Client: How does an antibody grip strands where acidic side chains and a lysine lie among small hydrophobic patches? That is the problem at this site on a translation elongation factor EFTu-like domain-containing protein.

The target is: MEEEIGVVMHYFTKIGVAVVKIERGSLKVGDKIHIRGHTTDFTQLVESMQVEHEPIQEATPGQSIGLKVVERVREGDKVYKIIE

My starting Fv is: VH: DVQLQESGPSLVKPSQTLSLTCSVTGDSINIEFLSWIRKFPGNRLEYMGYVGQNGSPYYNPSLKSRISITRDTSKNQYYLDLNSVTTEDTATYYCANLIGEYWGQGTLVTVSA VL: DIVLTQSPATLSVTPGNSVSLSCRASQSISTLLHWYQQKSHESPRLLIKYAKTLLSGIPSRFSGSGSGTDFTLSINSVETEDFGMYFCQQLFRKPYTFGGGTKLEIK

Folding the sequences together gives this model.
């Protein structure tokens, strides 16, 4: 079961970090996410998150976070939380 | 950079508690979850459980009443306790981060009368 | 528990040839599958994370593919240092189970 929780706003190619705006629900380190878009479809664990270069453990709606991603993502790609 | 090392007894008698320590040293790599995994004779790997930075554990249901995984943040140490062991608990025990990028060297624990 | 079935159990190969190792999950695990190598008397070494992402320092002759239930680890032009055990692990649903392993040995 998946819950859409956010959207990719930007991708820093050199460091492999997506800026993700959290729009609903919540996201925690250790959660499983599925990122999908036109050219994007992959799943990973949330290994770390940051806001303004500071590590955070949980992200809530309204926040834009830096998220390390294992594949290239594009603006507009949707981020889903996989619920066990 | 980050090094994990298991320590503890290599021989434990049946019905006793197996107690192991995982020591973490090196650069500040964020180990959000520390797992214990064991490898039985015959190359079967079993995921035993983990503990997170906030102290919350997860235990494999196959071990649930016998296992405890804890941490001491001031010592950068993690602990495995396995109660009421039998010869079937003879295995090499590893600690590793959840993602599996860092593993200790493993420690063989033999359960024998 | 999610069962991972690895095949073949043993794979004999002459150095220089290429091989593929299979891992099949009892239910969909999306791409949440890792591949490890374990040589005699060593700890497991993570080769591939999330089905296809090669870890830094792992030779490019290793690659991973698959999603859902069927996954493959490929080794192009096997070298003598590659012999040993190979395990898959799923991280989709706790407990994070391992496959039974494939032994890669010299022919």
């Amino acid at each position: 079961m998946e819950e859409e929780i956010g959207v990719v706003m930007h991708y820093f190619t050199k460091i492999g970090v997506a800026v993700v705006k959290i729009e609903r629900g919540s996201l925690k380190v250790g959660d499983k996410i599925h990122i999908r878009g036109h050219t994007t479809d992959f799943t990973q664990l949330v290994e770390s998150m940051q806001v303004e270069h500071e590590p955070i453990q949980e992200a809530t709606p309204g926040q834009s976070i830096g998220l390390k991603v294992v594949e290239r993502v594009r603006e507009g790609d949707k981020v889903y939380k996989i619920i066990e | 950079d980050v090094q994990l090392q298991e320590s503890g007894p290599s021989l434990v008698k049946p019905s006793q508690t197996l107690s192991l320590t995982c020591s973490v040293t090196g650069d500040s790599i964020n180990i959000e979850f520390l797992s214990w995994i064991r490898k039985f004779p015959g190359n079967r790997l079993e995921y035993m459980g983990y503990v997170g930075q906030n102290g919350s554990p997860y235990y494999n249901p196959s071990l649930k009443s016998r296992i405890s995984i804890t941490r001491d943040t001031s010592k950068n140490q993690y602990y495995l306790d396995l109660n009421s062991v039998t010869t079937e608990d003879t295995a090499t025990y590893y600690c590793a981060n959840l993602i599996g990028e860092y593993w200790g060297q493993g420690t063989l624990v033999t359960v024998s009368a | 528990d999610i069962v991972l079935t690895q095949s073949p159990a043993t794979l004999s190969v002459t150095p220089g040839n290429s091989v593929s190792l299979s891992c099949r999950a009892s239910q969909s695990i999306s791409t949440l599958l890792h591949w490890y190598q374990q040589k005699s008397h060593e700890s497991p070494r993570l080769l591939i994370k999330y089905a296809k992402t090669l870890l830094s320092g792992i030779p490019s002759r290793f690659s991973g593919s698959g999603s859902g239930t069927d996954f493959t680890l490929s080794i192009n032009s096997v070298e003598t240092e590659d012999f040993g055990m190979y395990f898959c692990q799923q991280l989709f649903r706790k407990p994070y189970t391992f496959g039974g392993g494939t032994k890669l040995e010299i022919k």

Consultant: It has to cover the patches while giving polar groups partners in place of water. Every structure and binding outcome here is computed, not measured. HC and LC denote the antibody's heavy and light chains, and numbering is sequential along each chain.

Client: What does LC Ser30 to Arg do?

Consultant: It comes out ahead in the prediction and becomes the baseline, the best design so far. Serine touches and hydrogen-bonds to target Thr43. Arginine gives up that bond but keeps the contact, and reaches target Ile82, salt-bridges to Glu2 and hydrogen-bonds to His34. LC Tyr50 also gains contact with target Glu47. The longer reach plausibly helps.

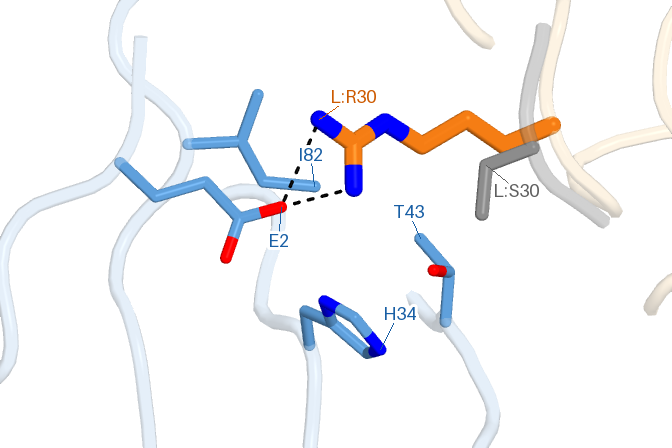
LC Ser30 to Arg, old side chain gray and new orange, with target Glu2, His34, Thr43 and Ile82 in blue. The close-ups each come from a single predicted structure, whose polar contacts are dashed; the description keeps to bonds found in a majority of the models.

Client: And HC Glu32 to Arg?

Consultant: The variant comes out about level, so the baseline stays. Both side chains rest against target Val29, while only glutamate hydrogen-bonds to target Gln57. Neither that bond nor the sign of the charge seems decisive.

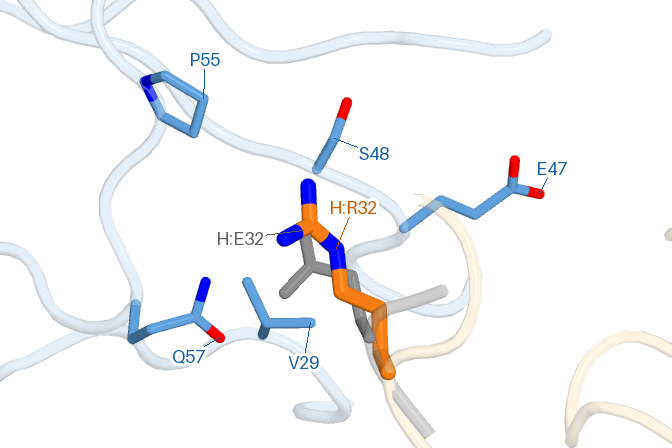
HC Glu32 to Arg, with target Val29, Glu47 and Gln57.

Client: What about HC Gly100 to Arg with LC Phe92 to Leu?

Consultant: The prediction puts this pair ahead, and both carry forward. HC position 100 has no stable target contact either way. LC Phe92 lies against target Lys32 and bonds to it through the backbone, whereas leucine only grazes target Lys32, Ile82 and Glu84. LC Tyr96 gains packing against that lysine. These contacts don't clearly explain the gain, and neither mutation can be credited alone.

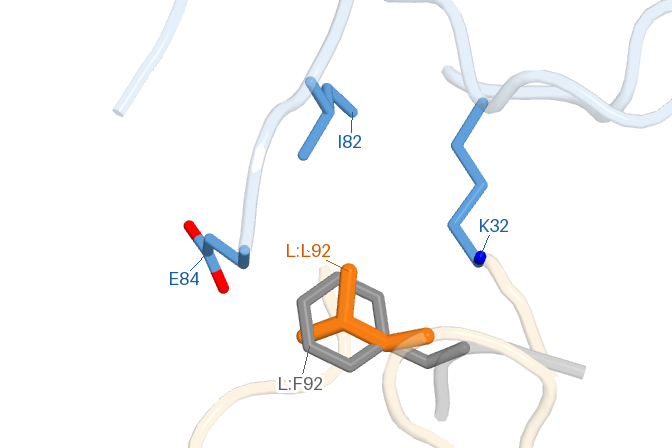
LC Phe92 to Leu, with target Lys32, Ile82 and Glu84.

Client: How does LC Leu32 to Glu fare?

Consultant: It comes out far behind, with no reliable predicted pose. Leucine sits against target Lys32, Thr43 and Gln44. Glutamate might seem a partner for the lysine, but partly burying a carboxylate probably costs more than that pairing could return.

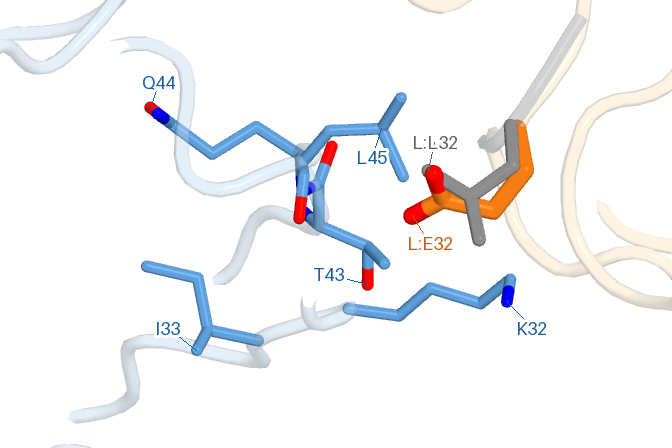
LC Leu32 to Glu, overlaid on the baseline pose, with target Lys32, Thr43 and Gln44.

Client: Suppose we combine HC Ile99 to Arg and LC Tyr50 to Phe?

Consultant: That variant falls far behind in the prediction and cannot be placed with confidence. In the baseline, HC Ile99 touches target Glu47. LC Tyr50 covers target Gln44, Leu45, Glu47 and Val70, hydrogen-bonding to Glu47 and the Leu45 backbone. Phenylalanine lacks the hydroxyl for such bonds, though a poorly fitting arginine could also be responsible.

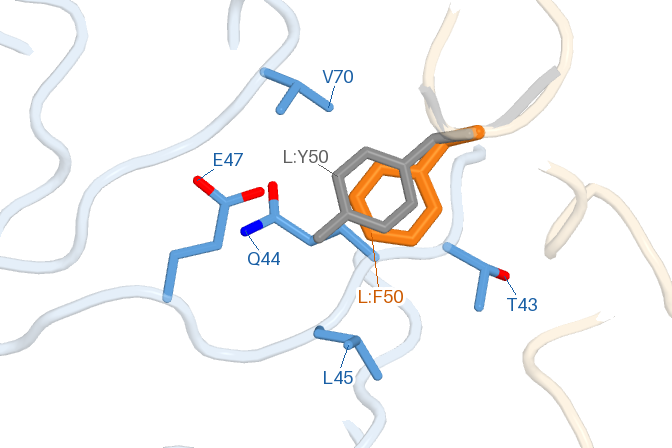
LC Tyr50 to Phe, overlaid on the baseline pose, with target Gln44, Leu45, Glu47 and Val70.

Client: What happens with LC Leu92 to Gly?

Consultant: Glycine comes out far behind, and its predicted placement is uncertain. Leucine's faint contacts with target Lys32, Ile82 and Glu84 hardly explain so large a loss. Since phenylalanine also supports a pose, I suspect the loop needs a substantial side chain here and becomes too flexible without one.

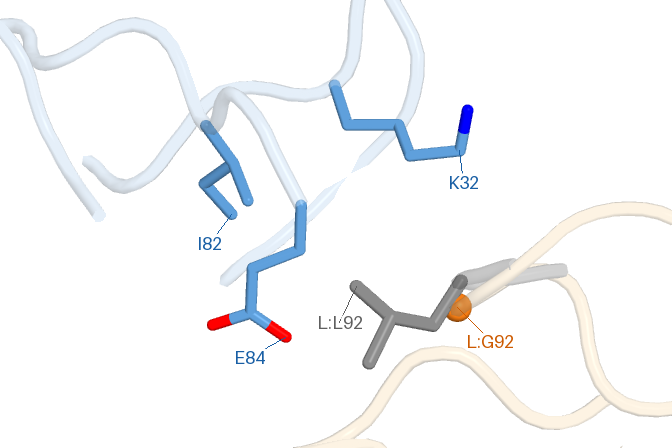
LC Leu92 to Gly, overlaid on the baseline pose, with target Lys32, Ile82 and Glu84.

Client: And HC Gln53 to Pro with LC Tyr50 to Leu?

Consultant: In the prediction, they land far behind. Proline loses glutamine's slight touch on target Gln57. Leucine still meets target Gln44 and Val70 but loses tyrosine's packing and hydrogen bonds at Leu45 and Glu47. The pose shifts: LC Arg30 leaves target Thr43, LC Thr31 loses its bond to that residue's backbone, and LC Tyr96 stops packing against target Lys32. LC Tyr50 may hold the interface in register, although proline's effect isn't separable.

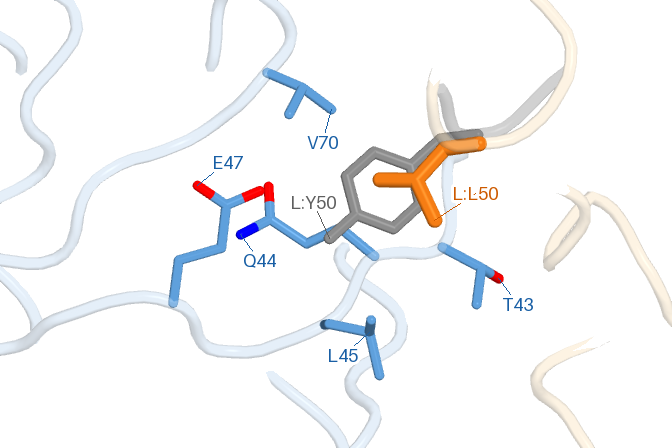
LC Tyr50 to Leu, with target Gln44, Leu45, Glu47 and Val70.

Client: What of HC Leu98 to Arg plus LC Thr53 to Tyr?

Consultant: This pair comes out far behind, without a dependable modelled pose. HC Leu98 only brushes target Leu45, as LC Thr53 does target Val70. Light contact need not mean spare room, and either larger side chain could crowd the interface or disturb its own loop.

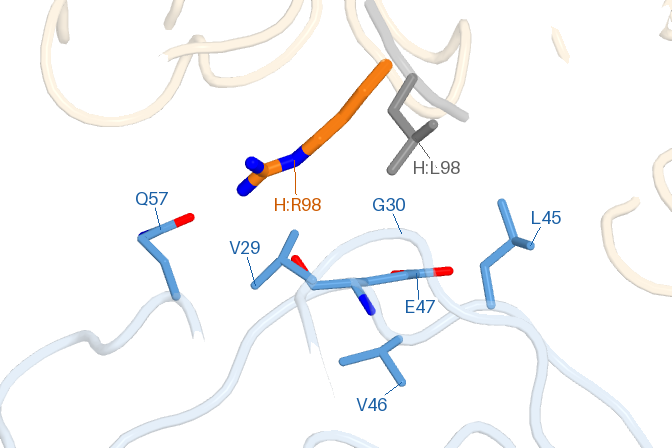
HC Leu98 to Arg, overlaid on the baseline pose, with target Val29, Leu45 and Glu47.

Client: How about HC Leu98 to Asp, HC Ile99 to Pro and LC Arg30 to Met?

Consultant: Together they come out far behind in the prediction, which settles on no trustworthy pose. The original HC residues lie by target Leu45 and Glu47, where aspartate could be repelled and proline could bend the loop. Methionine cannot keep arginine's salt bridge to target Glu2. The blame can't be divided among them.

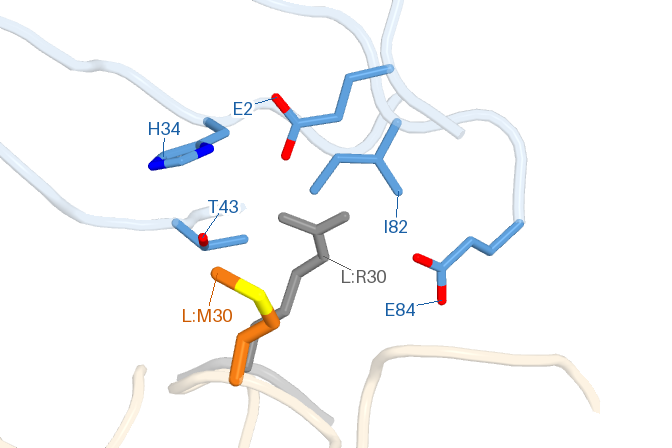
LC Arg30 to Met, overlaid on the baseline pose, with target Glu2, Thr43 and Ile82.

Client: And LC Thr31 to Gln with LC Tyr96 to Leu?

Consultant: The prediction leaves this variant far behind, its position unresolved. In the baseline, threonine hydrogen-bonds to the backbone of target Thr43, and tyrosine both touches and bonds to target Lys32. Glutamine may be too long for the first role, and leucine has no hydroxyl for the second. Either could matter.

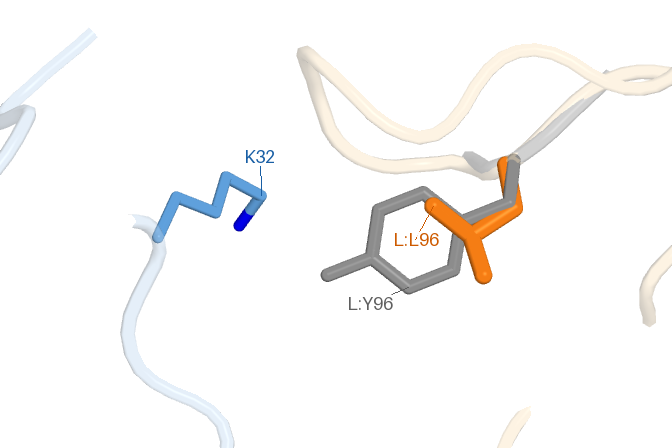
LC Tyr96 to Leu, overlaid on the baseline pose, with target Lys32.

Client: What do LC Lys52 to Arg and LC Lys94 to Arg give?

Consultant: They come out ahead in the prediction, and both join the baseline. LC Arg52 keeps lysine's salt bridge to target Glu71 and adds a hydrogen bond to the backbone of target Asp41. LC Arg94 just reaches target Glu84, where lysine has no lasting contact, and LC Thr53 settles against target Val70. Arginine's broad guanidinium group can serve several partners, which may help, but neither mutation is isolated.

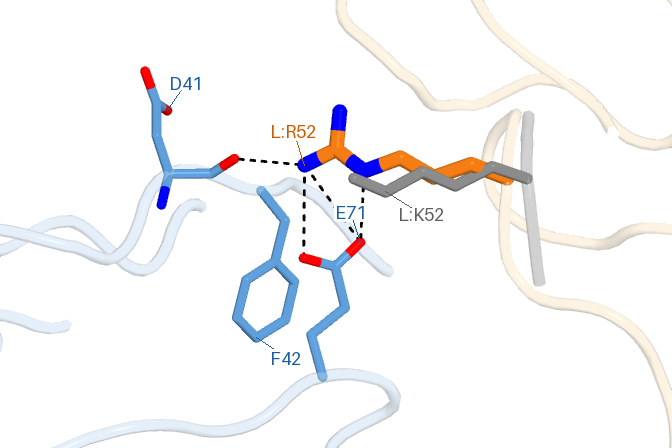
LC Lys52 to Arg, with target Asp41, Phe42 and Glu71.

Client: What about HC Ile31 to Asn and HC Gln53 to Asn?

Consultant: The predicted result is about even, so neither is kept. HC Asn31 gains a contact with target Gln57, and HC Asn53 hydrogen-bonds to it in place of glutamine's packing. LC Arg94 forms a salt bridge with target Glu84, but HC Glu101 comes near the like-charged target Glu47. Gains and costs may cancel.

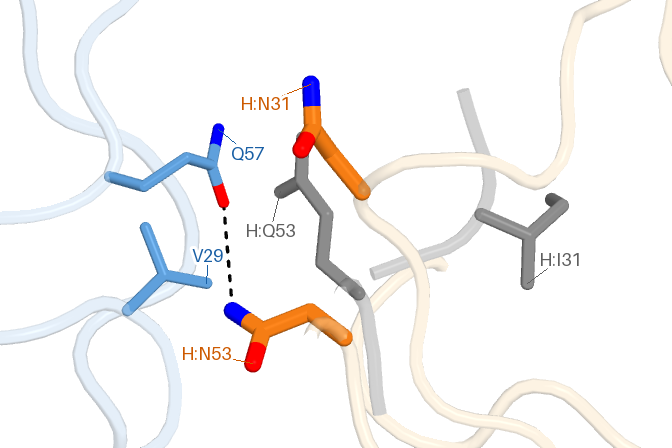
HC Gln53 to Asn and HC Ile31 to Asn, with target Val29 and Gln57.

Client: And LC Ile29 to Val, LC Arg30 to Leu and LC Leu33 to Phe?

Consultant: This trio comes out ahead in the prediction and becomes the baseline. LC Leu30 keeps contact with target Thr43 but gives up Ile82 and the Glu2 salt bridge, so that bridge appears dispensable. LC positions 29 and 33 have no consistent target contact before or after. Elsewhere, the LC Leu32 backbone gains a hydrogen bond to target Thr43, LC Leu92 presses against target Ile82, and HC Phe33 meets target Gly30. The mutations may jointly reseat the loop along the strand.

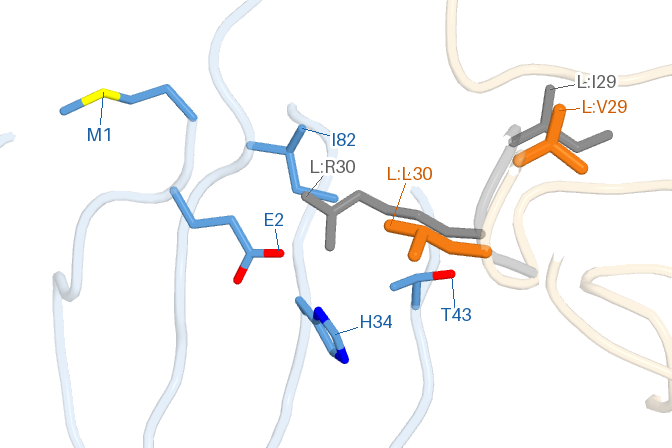
LC Arg30 to Leu and LC Ile29 to Val, with target Glu2, His34, Thr43 and Ile82.

Client: How does HC Phe33 to Tyr compare?

Consultant: It roughly ties in the prediction, and phenylalanine stays. Either ring lies on target Gly30, and the added hydroxyl finds no evident partner.

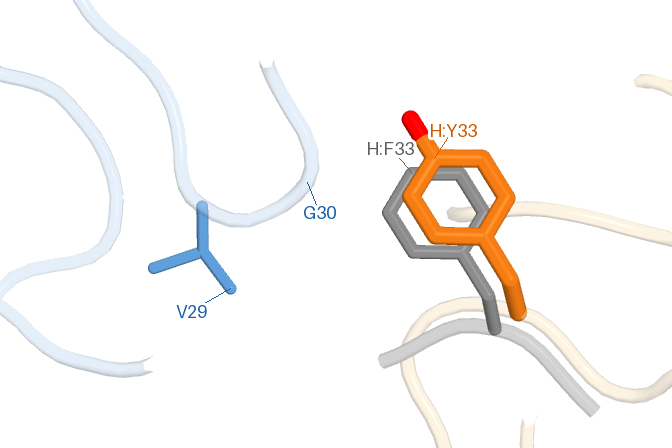
HC Phe33 to Tyr, with target Val29 and Gly30.

Client: What about LC Thr31 to His, LC Leu32 to Ile and LC Leu91 to Thr?

Consultant: They come out far behind, with no convincing predicted pose. In the baseline, LC Thr31 and the LC Leu32 backbone hydrogen-bond to target Thr43, while that leucine covers target Lys32, Thr43 and Gln44. LC Leu91 skims target Lys32 and Leu45. A bulky histidine or a side chain branching closer to the backbone could spoil this fit, but the individual effects are unknown.

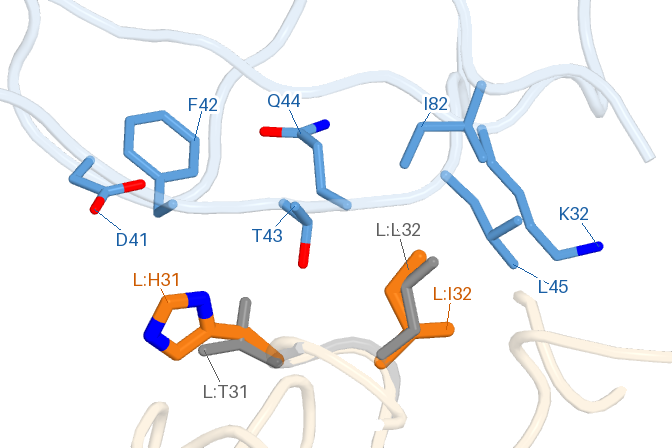
LC Leu32 to Ile and LC Thr31 to His, overlaid on the baseline pose, with target Lys32, Thr43 and Gln44.

Client: Which design is best overall?

Consultant: The one carrying HC Arg100 with LC Val29, Leu30, Phe33, Arg52, Leu92 and Arg94. It comes out far ahead of the start, with a confidently predicted interface.

Its sequence is: VH: DVQLQESGPSLVKPSQTLSLTCSVTGDSINIEFLSWIRKFPGNRLEYMGYVGQNGSPYYNPSLKSRISITRDTSKNQYYLDLNSVTTEDTATYYCANLIREYWGQGTLVTVSA VL: DIVLTQSPATLSVTPGNSVSLSCRASQSVLTLFHWYQQKSHESPRLLIKYARTLLSGIPSRFSGSGSGTDFTLSINSVETEDFGMYFCQQLLRRPYTFGGGTKLEIK

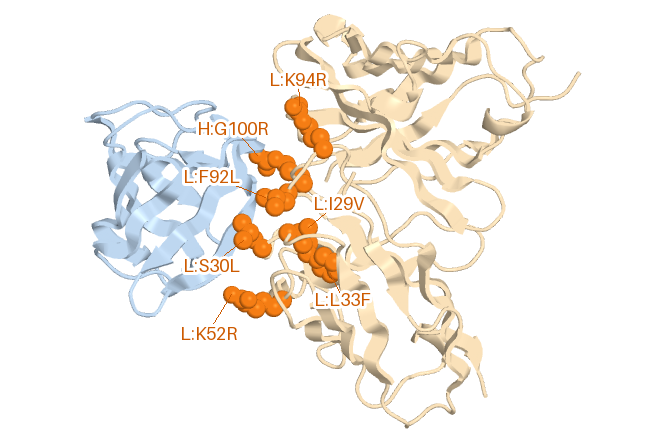
The whole final complex, target pale blue and binder pale orange, with side chains that differ from the start as orange spheres.

Client: So what does this target want from a binder?

Consultant: The predictions favor a light chain fitted closely to the target strand from Thr43 to Leu45. That means a small hydrogen-bonding threonine at LC 31, a nonpolar leucine at LC 32, and tyrosines at LC 50 and 96, offering ring and hydroxyl to target Glu47 and Lys32 respectively. Around this core, they favor positive residues at LC 49, 52 and 94 facing target Glu47, Glu71 and Glu84. Hydrophobic support comes from HC Phe33, HC Ile99 and LC Leu92, while LC 30 can be arginine or, with its neighbors adjusted, leucine.

They disfavor glutamate at LC 32 and glycine at LC 92. Less certainly, since the mutations come in groups, they argue against replacing LC Thr31 or either tyrosine, or putting charge or proline into the HC 98 and 99 stretch. The substitutions at HC 31 to 33 make little predicted difference, so extra contacts there should not be assumed to help.